Biochemist: The target is the bacterial large ribosomal subunit protein uL24: MGLSIKKEDTVVIITGSDAGKKGRVVRVIPKKASAIVENTNMITKHMKPNKQYSQGGRIEKEAPIDLSKLMLVCPRCSKPTRIGNQVLEGGKKTRLCKKCKEVID

The starting binder is a nanobody, numbered sequentially rather than by an antibody scheme: QVQLVESGGGLVQAGGSLRLSCAASGIKIVFSEMAWYRQDPGKQRALVARINILDITTYDDSVKGRFTISRDNAKNTVHLQMNSLKPEDTAVYYCNADNFIRDREYWGQGTQVTVSS

What is the site like?

Structural biologist: Target strands supply hydrophobic V12, I14's neighbor I13, M71 and V73, along with G20 and K22. Loops add I14, A19, S78, P80 and the basic K79, R82, K98 and K99. All structures and binding outcomes here are predictions from modelling, not measurements.

Biochemist: What does L54→M do in the binder's CDR2?

Structural biologist: Predicted binding is stronger, and this becomes the reference. Like leucine, methionine rests against target K22 and V73; its flexible, unbranched chain may fit them more comfortably.

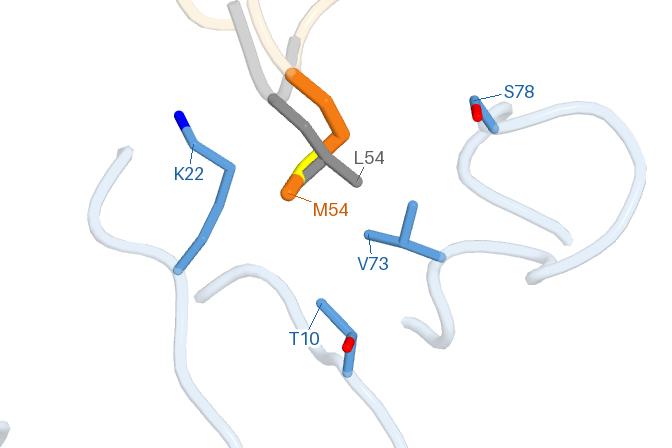
L54→M near target K22 and V73, with the old side chain gray, the new one orange and target residues blue. These views use one predicted model apiece and draw its polar contacts as dashes; the discussion ignores those that don't recur across predictions.

Biochemist: And I101→P in CDR3?

Structural biologist: Predicted affinity falls sharply, so M54 remains the only change. Isoleucine leans on target I14, while the proline design has no reliable pose. Proline's backbone restriction may not suit the loop in this setting.

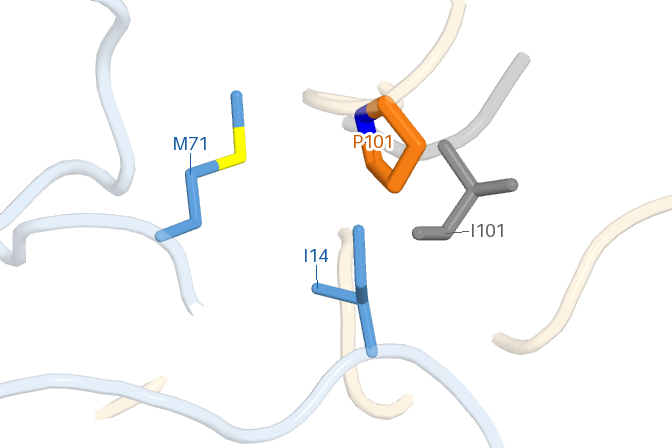
I101→P beside target I14 and M71.

Biochemist: What about D103→W, also in CDR3?

Structural biologist: It is predicted to be harmful and is dropped. Aspartate forms a salt bridge with target K99, which neutral tryptophan cannot do, and the pose becomes uncertain.

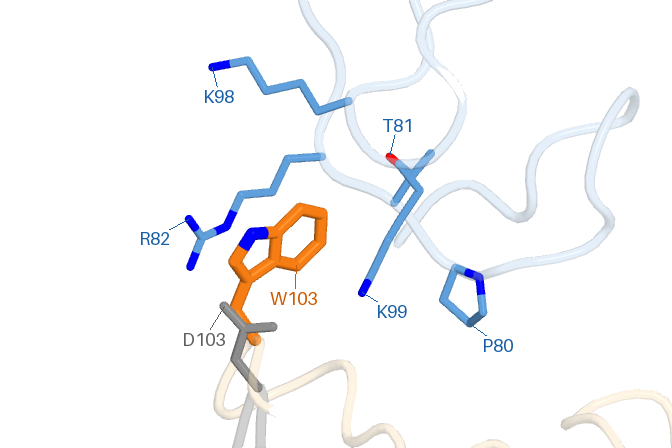
D103→W with target T81, R82, K98 and K99.

Biochemist: How does I101→F fare?

Structural biologist: The modelled interface deteriorates greatly, so isoleucine stays. Phenylalanine is hydrophobic too, but its ring may fit poorly beside target I14; no trustworthy pose confirms that.

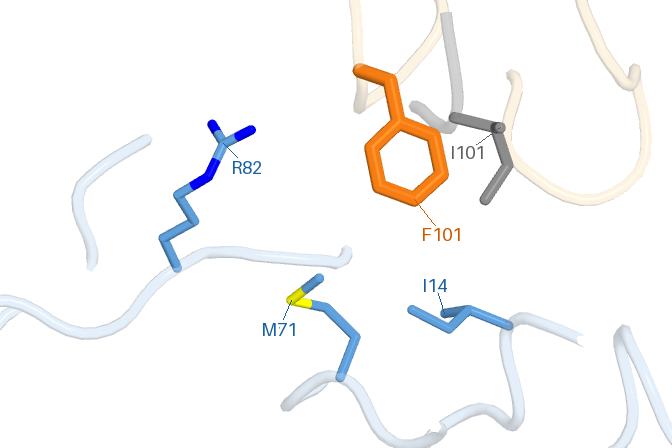
I101→F near target I14, M71 and R82.

Biochemist: What happens with F31→N in CDR1?

Structural biologist: Predicted binding is much weaker, and the reference holds. Phenylalanine covers target I14, A19 and G20. Small, polar asparagine probably covers that nonpolar patch badly, though its placement is unresolved.

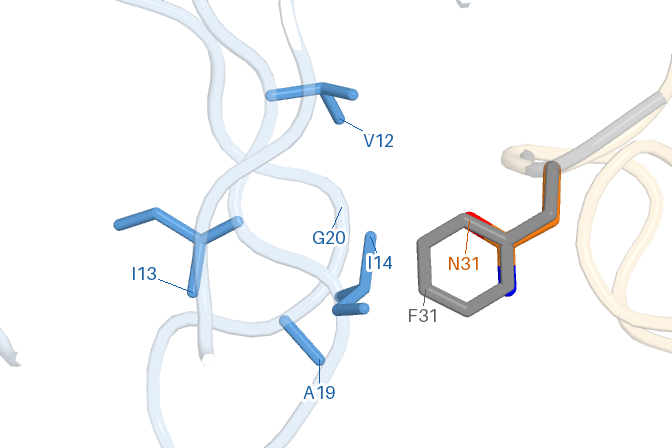
F31→N, overlaid on the earlier design's pose, near target I14, A19 and G20.

Biochemist: And next door, V30→T?

Structural biologist: Predicted affinity decreases, so valine is kept. It sits against target G20. Threonine is similarly shaped but swaps a methyl for a hydroxyl, which may be costly to bury. Its pose is uncertain.

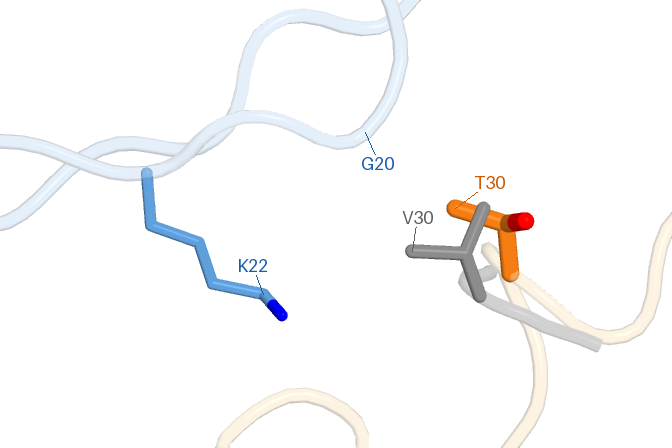
V30→T beside target G20 and K22.

Biochemist: What does F100→G do in CDR3?

Structural biologist: The modelled interface improves, making this the reference, with M54 retained. The ring's contacts with target V12, I14, M71 and P80 give way to a backbone hydrogen bond with K99. Binder F31 now reaches V12, N52 touches and hydrogen-bonds to S78, and I101 shifts to P80. Removing bulk apparently lets the loops resettle.

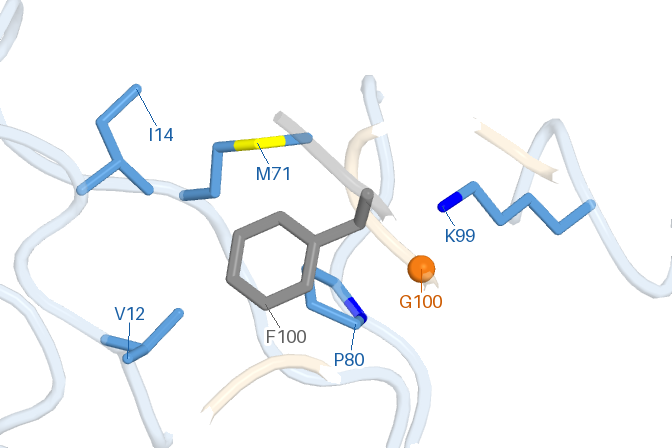
F100→G with target V12, I14, M71, P80 and K99.

Biochemist: What about I53→V in CDR2 with D98→L and I101→L in CDR3?

Structural biologist: Predicted affinity drops steeply, and none is kept. I53 contacts target V73 and P80 and makes a backbone hydrogen bond with K22, D98 pairs with K79, and I101 touches P80. Leucine cannot preserve D98's salt bridge, but the design has no dependable pose and no single substitution can be blamed.

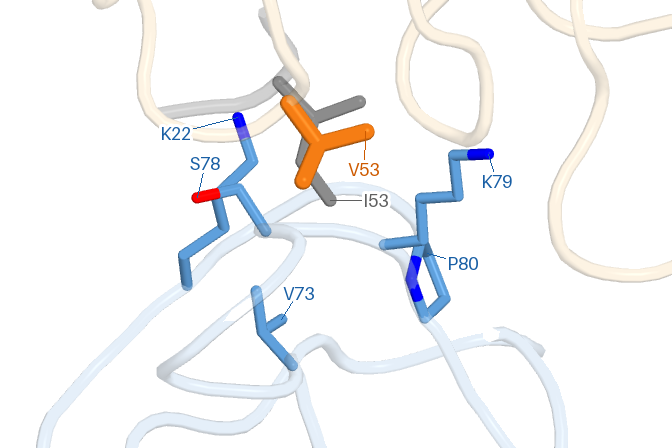
I53→V near target K22, V73 and P80.

Biochemist: And F31→I, G100→N and I101→Q together?

Structural biologist: They are predicted to be very harmful, leaving the reference unchanged. F31's ring over target V12, I14, A19 and G20 is gone, position 100 loses glycine's flexibility, and a polar group replaces the isoleucine touching P80. Any of these could matter, and the pose is unresolved.

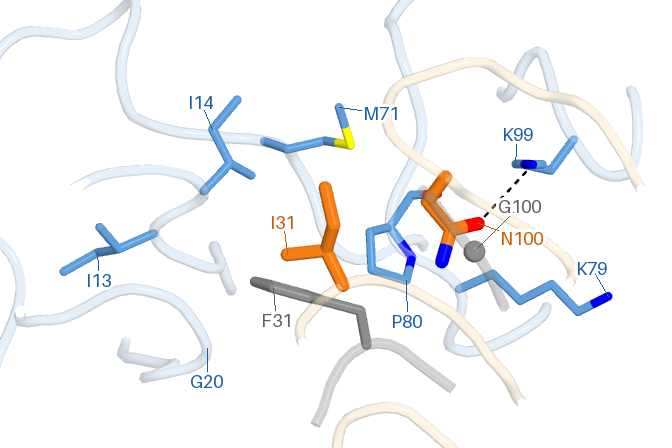
F31→I and G100→N with target I14, G20, P80 and K99.

Biochemist: How does D103→W fare with G100 present?

Structural biologist: Predicted binding is far weaker, so it is set aside. Aspartate only grazes target K99 here, so a lost salt bridge hardly explains it, and tryptophan's placement is uncertain.

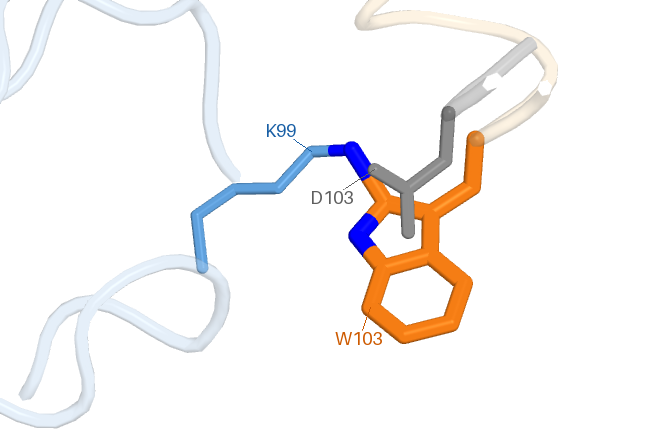
D103→W beside target K99.

Biochemist: And I101→P on that same reference?

Structural biologist: Predicted affinity falls a long way, and isoleucine remains. Its contact with target P80 has no reliable replacement in the model. Neighboring glycine is evidently not enough to accommodate proline.

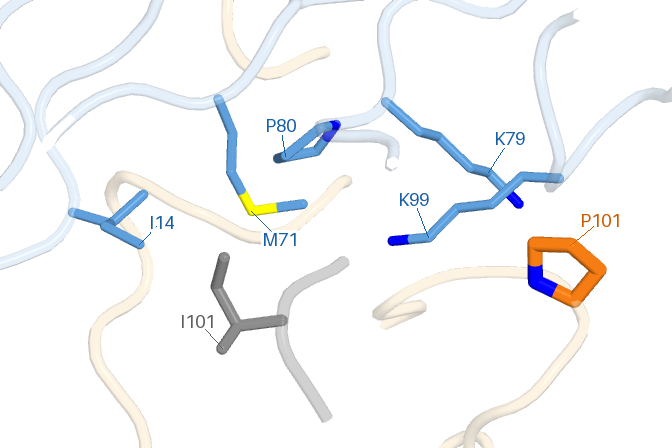
I101→P, overlaid on the earlier design's pose, near target I14, M71 and P80.

Biochemist: What about F31→M with N52→F and M54→I in CDR2?

Structural biologist: The modelled interface deteriorates severely, and the reference stands. F31 covers the patch around target I14, N52 hydrogen-bonds to S78, and M54 touches T10, K22 and V73. Phenylalanine lacks asparagine's hydrogen-bonding group, but without a credible pose the causes cannot be separated.

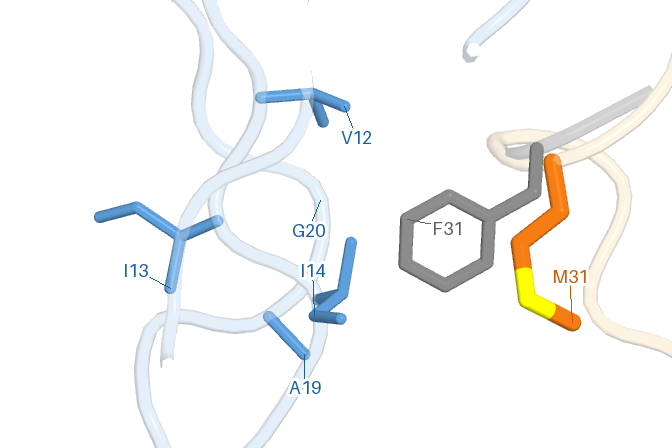
F31→M, overlaid on the earlier design's pose, near target V12, I14 and A19.

Biochemist: What do F31→L, I101→P and D103→W do together?

Structural biologist: Predicted affinity rises, and all three join M54 and G100 in the reference. L31 keeps target V12 and I14 but releases A19 and G20. P101 meets I14 and M71 instead of P80, and W103 spreads across T81, R82, K98 and K99, whose long basic side chains can lie against an aromatic face.

Elsewhere, binder K28 gains contact with A19, I53 presses against K22 and E33 bridges to K79. The N52 and G100 hydrogen bonds and M54's contact with T10 disappear. P101 and W103 were each predicted to be harmful alone, so the substitutions seem interdependent. Smaller leucine may make room for CDR3, but it never appears alone.

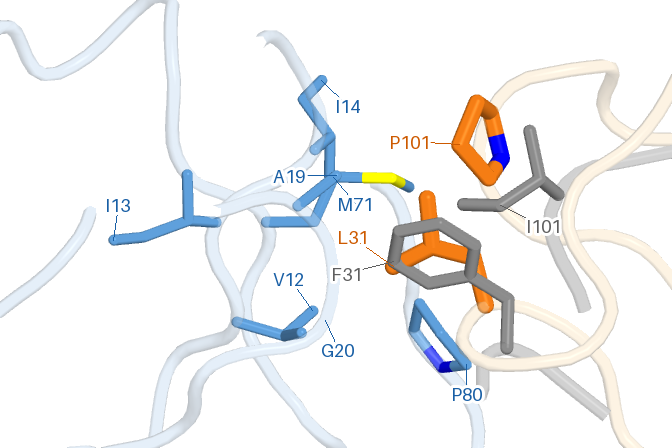
F31→L and I101→P with target V12, I14 and M71.

Biochemist: How does I53→Y fare?

Structural biologist: Predicted binding is much weaker, so isoleucine stays. It nestles among target K22, V73 and P80, with a backbone hydrogen bond to K22. Tyrosine may be too bulky there, although its pose is unreliable.

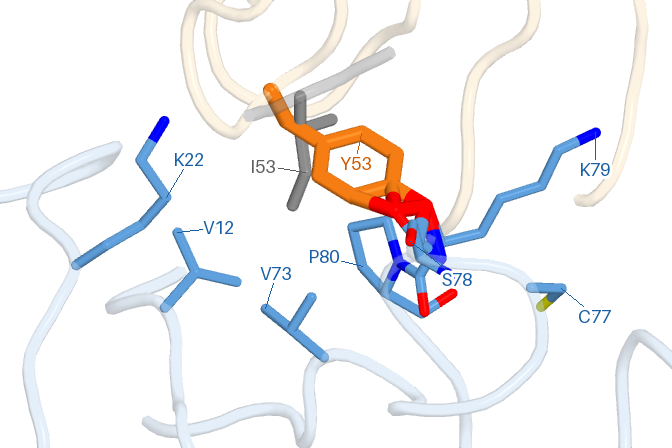
I53→Y among target K22, V73 and P80.

Biochemist: And R102→M in CDR3?

Structural biologist: It is predicted to be harmless, with essentially no change, and the reference keeps arginine. Neither side chain steadily touches the target, which probably explains the tolerance.

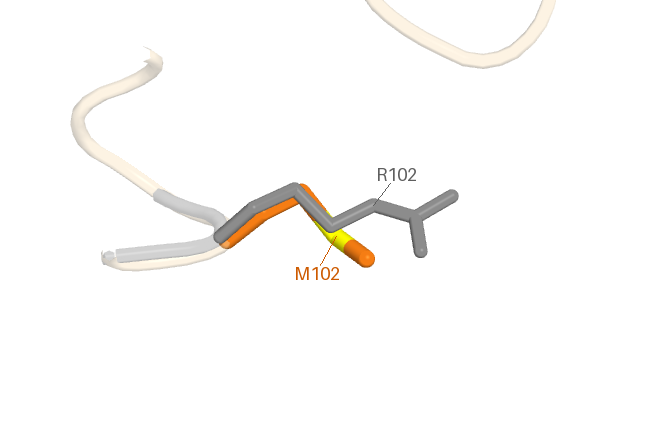
R102→M, with no target residue close enough to draw.

Biochemist: What does N99→Q do in that loop?

Structural biologist: Predicted affinity decreases greatly, and the pose becomes uncertain, so asparagine stays. It only brushes target K99, so contacts do not explain this; it may help shape CDR3.

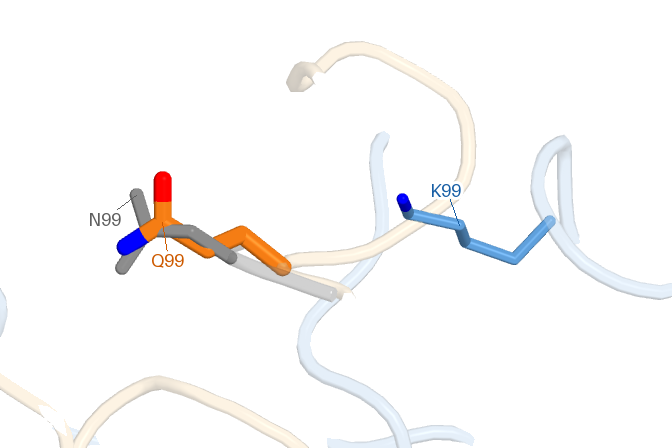
N99→Q, overlaid on the earlier design's pose, beside target K99.

Biochemist: Which design comes out best overall?

Structural biologist: The one carrying F31→L, L54→M, F100→G, I101→P and D103→W. Its predicted binding is far stronger than the starting nanobody's, with moderate confidence in the interface. Its sequence is: QVQLVESGGGLVQAGGSLRLSCAASGIKIVLSEMAWYRQDPGKQRALVARINIMDITTYDDSVKGRFTISRDNAKNTVHLQMNSLKPEDTAVYYCNADNGPRWREYWGQGTQVTVSS

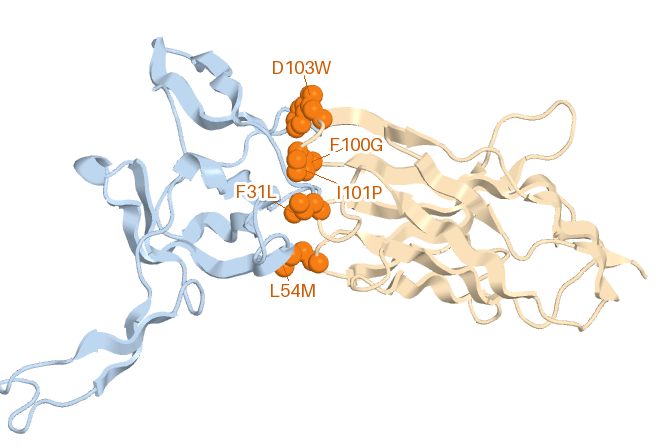
The whole final complex, with the target pale blue, the binder pale orange and side chains that differ from the start as orange spheres.

Biochemist: So what does this target want from a binder?

Structural biologist: The predictions favor compact nonpolar side chains over its hydrophobic patch: binder V30 on target G20, L31 on V12 and I14, and P101 on I14 and M71. In CDR2, they favor aliphatic I53 and flexible M54 against K22 and V73, with N52 beside S78. At the basic edge, acidic E33 and D98 pair with target K79, D98 also reaches K99, and aromatic W103 lies across T81, R82, K98 and K99. Binder K28 hydrogen-bonds to the backbone of G16.

They also favor glycine over phenylalanine at binder position 100, and L31, P101 and W103 as a set. They disfavor polar residues at 30 and 31, aromatic rings at 53 and 101, lengthening N99, and introducing P101 or W103 alone.